Student: The target is a DUF7660 family protein from Nostocaceae.

Target sequence: MEEHTVSSRQELAQYIRAMREDLLANPDEWENITLDSYLEALAAYVQDINNLSKNIQIQLDTEQPSWQLFADLLAGAAIYE

Starting nanobody sequence: QVQLQESGGGLVQAGGSLRLSCAASGQTRGINAIGWFRQAPGKEREFVALIFRRTGSTYYADSVQGRFTISRDNAETTVYLQMNSLKPEDTAVYYCAAYEAGYRTGRNEWRYWGQGTQVTVSS

Tutor: Every structure and binding outcome here is a computed prediction, not a measurement.

Student: Numbering each chain sequentially, the first step makes Phe52Ser and Gly56Asp in the binder's CDR2 loop. Phe52 rests against target Leu52 and Asp72, while Gly56 grazes target His4. What happens?

Tutor: Predicted affinity decreases sharply, and no reliable bound arrangement emerges. Losing a hydrophobic ring or adding negative charge near an acidic surface could each be responsible. The starting design remains the parent, which is replaced only when a step improves on it.

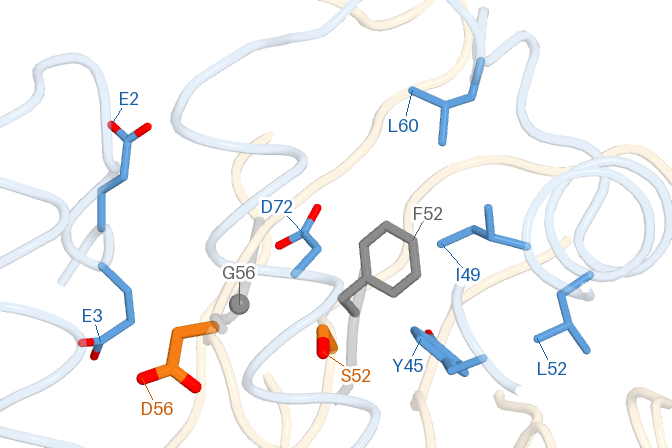
Phe52Ser and Gly56Asp near target Glu2, Glu3, Leu52 and Asp72, with old side chains gray, new ones orange and target residues blue. In every panel, a dashed line is a polar contact in that particular model; the discussion ignores those that don't recur across predictions.

Student: What about Phe52Leu alone, replacing that same ring against target Leu52 and Asp72?

Tutor: Predicted affinity is about the same. Leucine keeps only the Asp72 contact, while binder Tyr99 picks up target Asn55 and Ile56. An aromatic ring seems dispensable here.

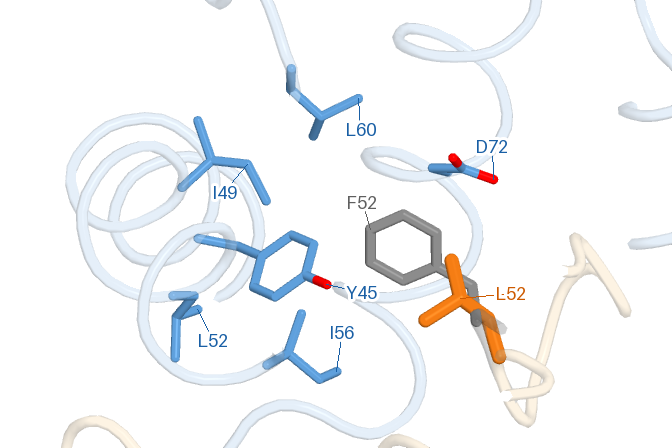
Phe52Leu beside target Leu52, Ile56 and Asp72.

Student: Thr58Ile alters a CDR2 residue with no consistent target contact. Does it matter?

Tutor: Predicted affinity hardly moves. Isoleucine leans on target Glu3, but a hydrocarbon side chain probably gains little from a charged partner.

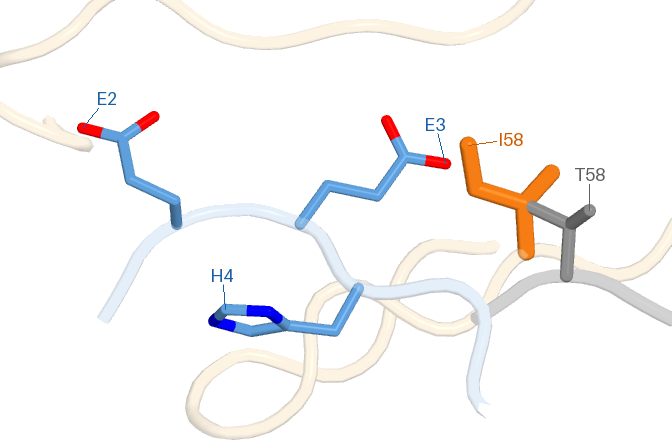
Thr58Ile near target Glu2, Glu3 and His4.

Student: In CDR1, Arg29 forms a salt bridge with target Glu31. How does Arg29Lys fare?

Tutor: It leaves predicted affinity essentially unchanged. Lysine lies against Glu31 and preserves the bridge, suggesting that either positive side chain serves.

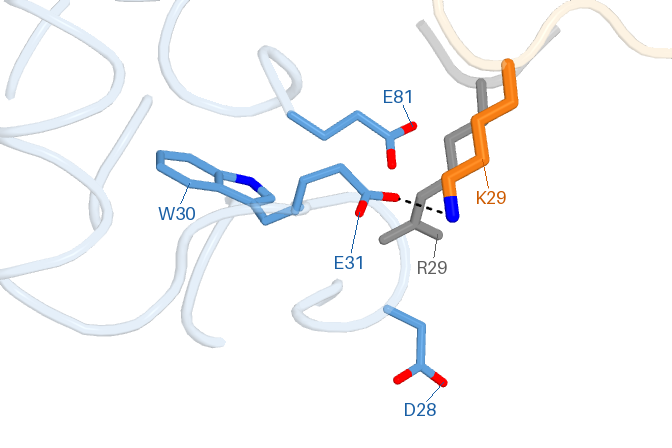
Arg29Lys with target Asp28, Glu31 and Glu81.

Student: Gly102Ile adds a side chain in CDR3, where glycine just brushes target Tyr80 and Glu81. What follows?

Tutor: Predicted affinity holds steady. Isoleucine meets Glu81, while the binder's framework Phe47 loses target Ile56. The target's charged end may offer little reward for hydrophobic bulk.

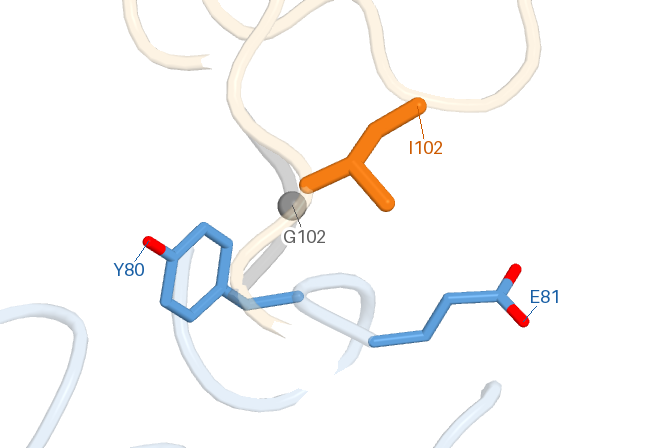
Gly102Ile beside target Tyr80 and Glu81.

Student: Binder Ser57 touches target Gln68 and hydrogen-bonds to target Asp72. What does Ser57Lys do?

Tutor: It decreases predicted affinity, and the binder cannot be placed with confidence. A nearby acid might seem to invite lysine, but its long chain may fit poorly where serine makes a short hydrogen bond.

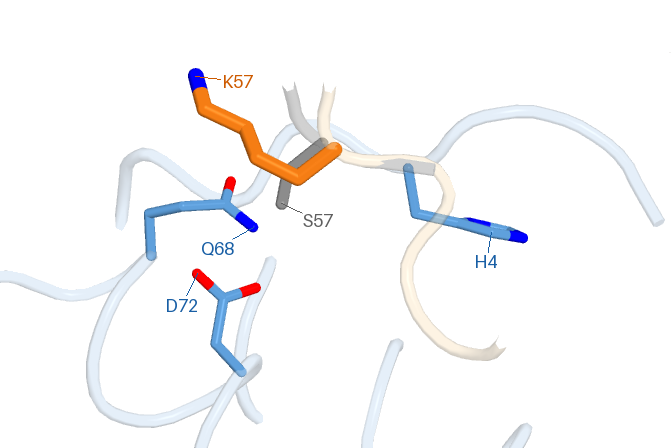
Ser57Lys near target His4, Gln68 and Asp72.

Student: Next come Asn32Leu in CDR1 and Thr55Ser in CDR2. Asn32 hydrogen-bonds to target Tyr45. Thr55 touches target Tyr15 and hydrogen-bonds to the target's Asp72 and His4 backbone.

Tutor: Predicted affinity increases, and both changes enter the parent. Leu32 settles against target Ile79 and Tyr80, plausibly a good hydrophobic match. Ser55 keeps the Asp72 bond with less bulk, and binder Phe52 shifts toward target Ile56. This step alone cannot divide the credit.

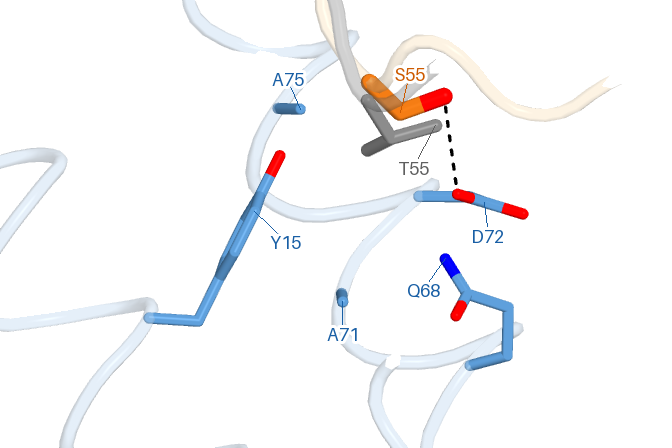
Thr55Ser among target Tyr15, Ala71, Asp72 and Ala75.

Student: In this parent, binder Phe52 lies on target Ile56 and Ile58. What about Phe52Ile?

Tutor: There is a large decrease in predicted affinity. Isoleucine scarcely reaches Ile56, binder Phe47 loses target Ile58, and binder Leu32 loses target Ile79 and Tyr80. Since leucine is tolerated in the earlier parent, shape may be the issue: isoleucine branches right next to the backbone.

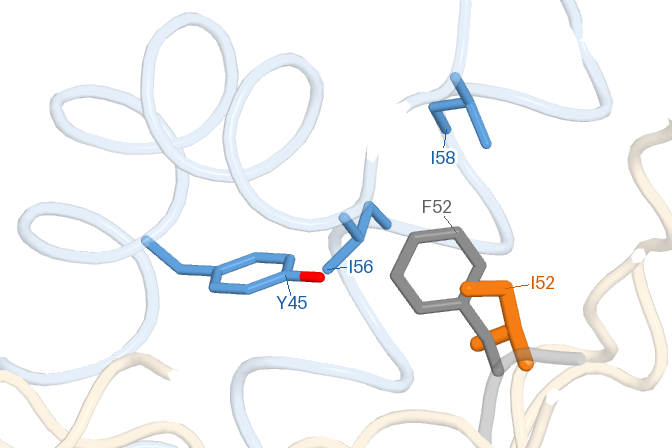
Phe52Ile with target Tyr45, Ile56 and Ile58.

Student: Suppose Leu50Phe comes with Gly102Leu. Leu50, in CDR2, also contacts target Ile56 and Ile58, and Gly102 skims target Tyr80 and Glu81.

Tutor: Together they decrease predicted affinity. Phe50 adds target Leu52 and Leu102 meets target Glu81, but binder Phe52 moves off both target isoleucines. The extra ring may crowd its neighbor, though neither change is tested alone.

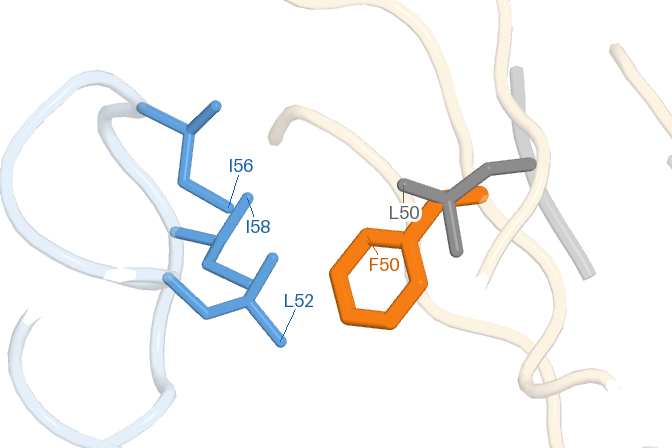
Leu50Phe beside target Leu52, Ile56 and Ile58.

Student: Ser55Thr restores the original residue where serine touches and hydrogen-bonds to target Asp72. What is the result?

Tutor: Predicted affinity decreases, so serine itself helps in this parent. Threonine keeps the bond and adds target Tyr15 and Ala71, yet binder Leu32 loses target Tyr80 and binder Asn108 loses target Asn55. Accommodating the methyl group may shift the binder at the expense of contacts elsewhere.

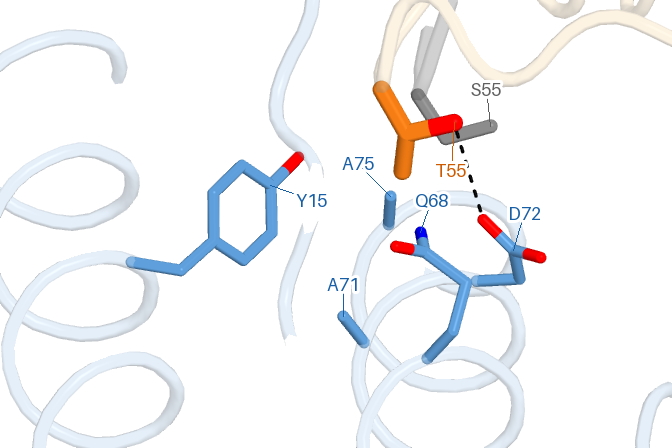
Ser55Thr among target Tyr15, Ala71 and Asp72.

Student: Arg54, in CDR2, makes a salt bridge with target Asp22 and lies along target Ala75 and Ile79. How does Arg54Met do?

Tutor: Predicted affinity increases, and Met54 is carried forward. The bridge is gone, but methionine nestles among target Trp30, Ala75, Ala78 and Ile79. This largely nonpolar patch seems to value a flexible hydrophobic chain above a charge pair.

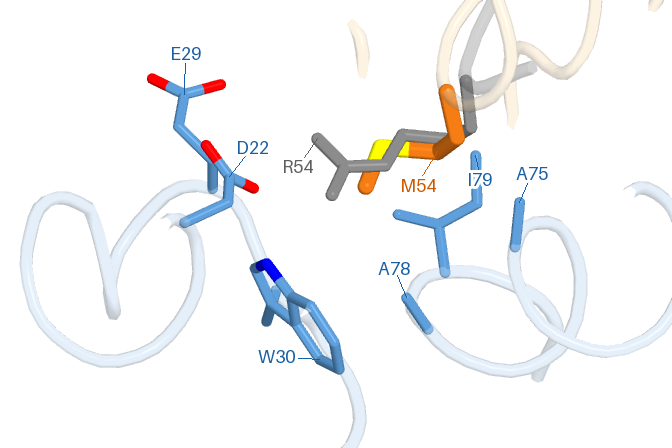
Arg54Met with target Asp22, Trp30, Ala75, Ala78 and Ile79.

Student: And Ala101Gly in CDR3, where alanine has only glancing contact with target Leu52 and Tyr80?

Tutor: Predicted affinity stays level, so alanine remains. Glycine still grazes Tyr80. Binder Leu32 and Tyr99 gain target Leu52 while binder Asn108 loses target Asn55, perhaps an even trade.

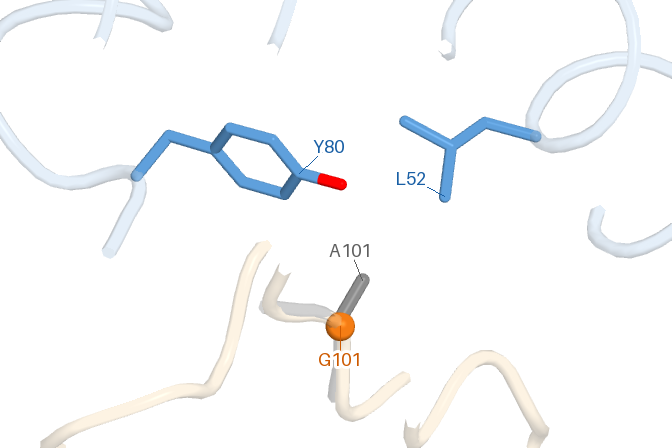
Ala101Gly near target Leu52 and Tyr80.

Student: Ser57Gln replaces the binder serine whose hydrogen bond goes to target Asp72. What happens?

Tutor: This increases predicted affinity and gives the new parent. Glutamine bonds to target Glu3 and Gln68 instead. Backbone hydrogen bonds also appear from binder Met54 to target Met1 and from binder Thr58 to target Glu3. The longer, neutral amide probably helps hold the target's N-terminal segment against CDR2.

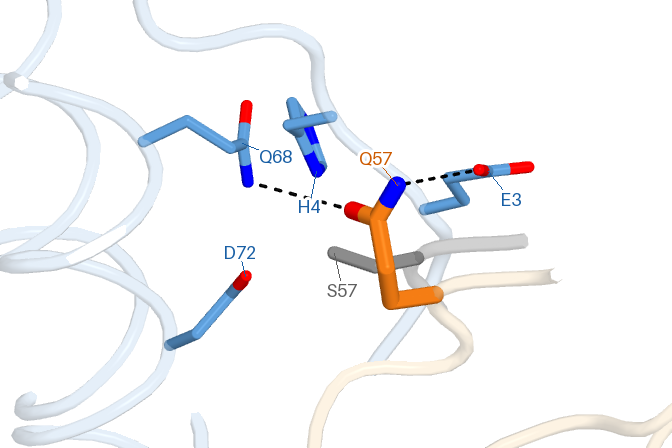
Ser57Gln with target Glu3, Gln68 and Asp72.

Student: Tyr103, in CDR3, contacts target Glu40, Ala41, Ala44, Tyr80 and Glu81, and its backbone bonds to that of Glu81. What does Tyr103Gly do?

Tutor: Predicted affinity decreases steeply. Glycine makes just a backbone hydrogen bond to Tyr80, and binder Arg29 loses a salt bridge it has in the parent with target Glu81. The tyrosine likely anchors the loop between the target's helix and its C-terminal end.

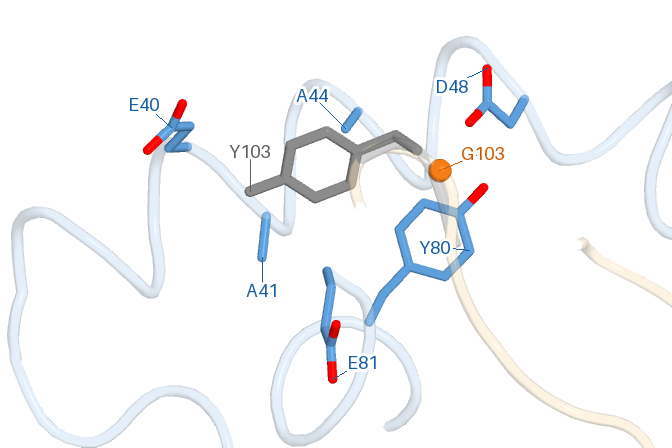
Tyr103Gly among target Glu40, Ala41, Ala44, Tyr80 and Glu81.

Student: In the same loop, Tyr99 rests on target Ile56 and hydrogen-bonds to the backbone of target Leu52. How about Tyr99Ser?

Tutor: The decrease in predicted affinity is large. Serine loses the bond and only brushes Ile56. It still has a hydroxyl, but apparently lacks the reach and packing surface that the ring provides.

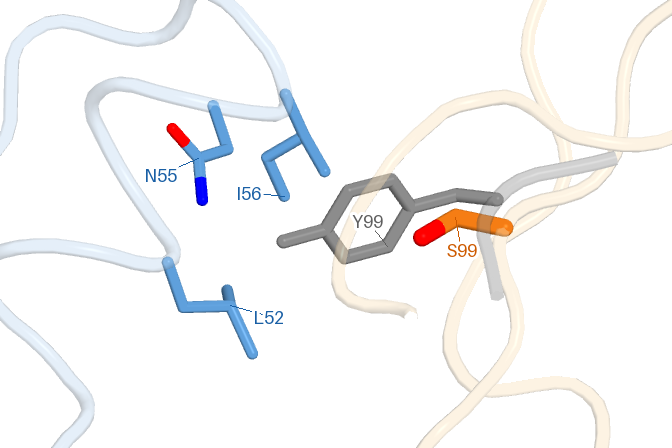
Tyr99Ser beside target Leu52, Asn55 and Ile56.

Student: Now take Leu32Asp with Ala33Leu in CDR1. Leu32 sits on target Ile79 and Tyr80, and Ala33 lightly touches target Ile56.

Tutor: Predicted affinity decreases. Leu33 gains firmer contact with Ile56, but Asp32 only skims target Tyr45, Ile79 and Tyr80. Putting a charge against that hydrophobic surface is a plausible cause, although the bulkier Leu33 could contribute.

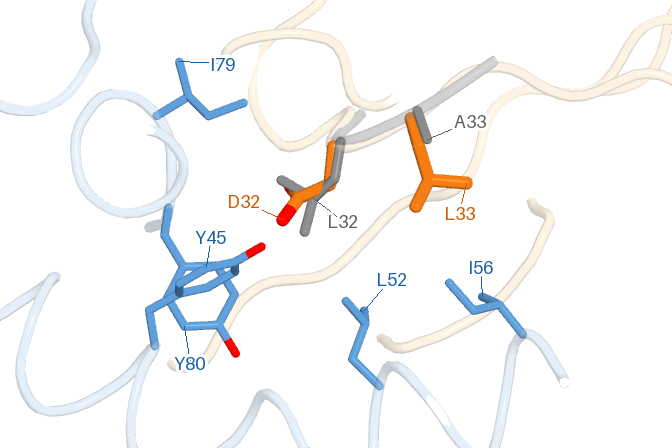
Leu32Asp and Ala33Leu with target Tyr45, Ile56, Ile79 and Tyr80.

Student: What about Arg29His with Ser55Asn? Arg29 now forms salt bridges with target Glu31 and Glu81, while Ser55 makes only faint contact with the target's first three residues, Tyr15 and Ala75.

Tutor: The pair decreases predicted affinity. His29 hydrogen-bonds to Glu31, but both bridges disappear. Asn55 bonds to the target's Tyr15, Asp72 and Glu3 backbone, while binder Gln57 and Thr58 stop packing against Glu3. Lost charge at one position or added bulk at the other may outweigh the new bonds.

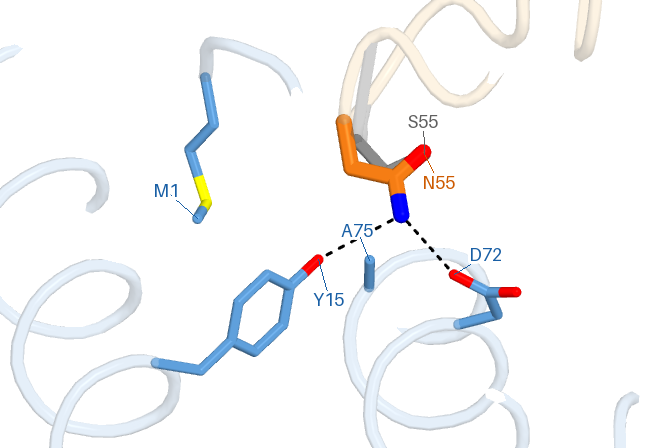
Ser55Asn near target Met1, Tyr15, Asp72 and Ala75.

Student: Consider Gln57Asn with Tyr103Leu. Gln57 bonds to target Glu3 and Gln68, and Tyr103 spans target Glu40, Ala41, Ala44, Tyr80 and Glu81.

Tutor: Predicted affinity decreases greatly. Asn57 bonds to target Asp72 instead, and binder Met54 loses its backbone bond to target Met1. Leu103 keeps Ala44, Tyr80 and Glu81 but misses Glu40 and Ala41. Both replacements may be too short, and their effects cannot be separated.

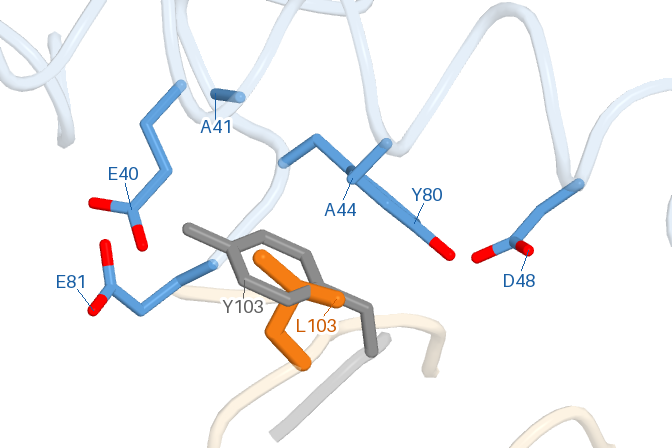
Tyr103Leu among target Glu40, Ala41, Ala44, Tyr80 and Glu81.

Student: Which design is best overall?

Tutor: The one carrying Asn32Leu, Arg54Met, Thr55Ser and Ser57Gln. Its predicted affinity is far above that of the start, and its interface is modelled with confidence.

Final sequence: QVQLQESGGGLVQAGGSLRLSCAASGQTRGILAIGWFRQAPGKEREFVALIFRMSGQTYYADSVQGRFTISRDNAETTVYLQMNSLKPEDTAVYYCAAYEAGYRTGRNEWRYWGQGTQVTVSS

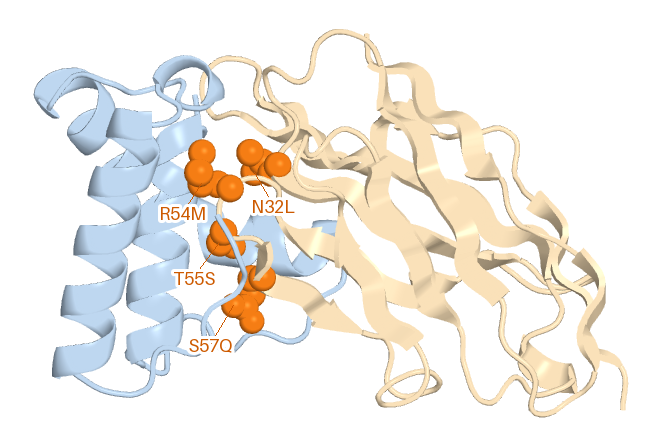
The final complex, with the target pale blue, the binder pale orange and side chains that differ from the start as orange spheres.

Student: So what does this target want from a binder?

Tutor: The predictions favor well-fitted cover for its nonpolar surfaces. Binder Met54 suits the patch around target Trp30, Ala75 and Ile79. Binder Leu32 covers target Ile79 and Tyr80, though its own benefit is never isolated. Binder Leu50 and Phe52 cover target Ile56 and Ile58. In CDR3, Tyr99 and Tyr103 appear to be anchors, the first on target Ile56 and the second between target Ala41 and Tyr80.

Around these, the predictions favor a small serine at binder position 55, a glutamine at 57 that reaches target Glu3 and Gln68, and probably a positive charge at 29 facing target Glu31 and Glu81.

They argue against shrinking either anchoring tyrosine, and against isoleucine at 52, threonine at 55 or lysine at 57. Paired changes also cast doubt on aspartate at 32 and phenylalanine at 50. Hydrophobic additions beside target Glu3 or Glu81 bring no clear predicted gain, and any new contact has to be weighed against what it displaces.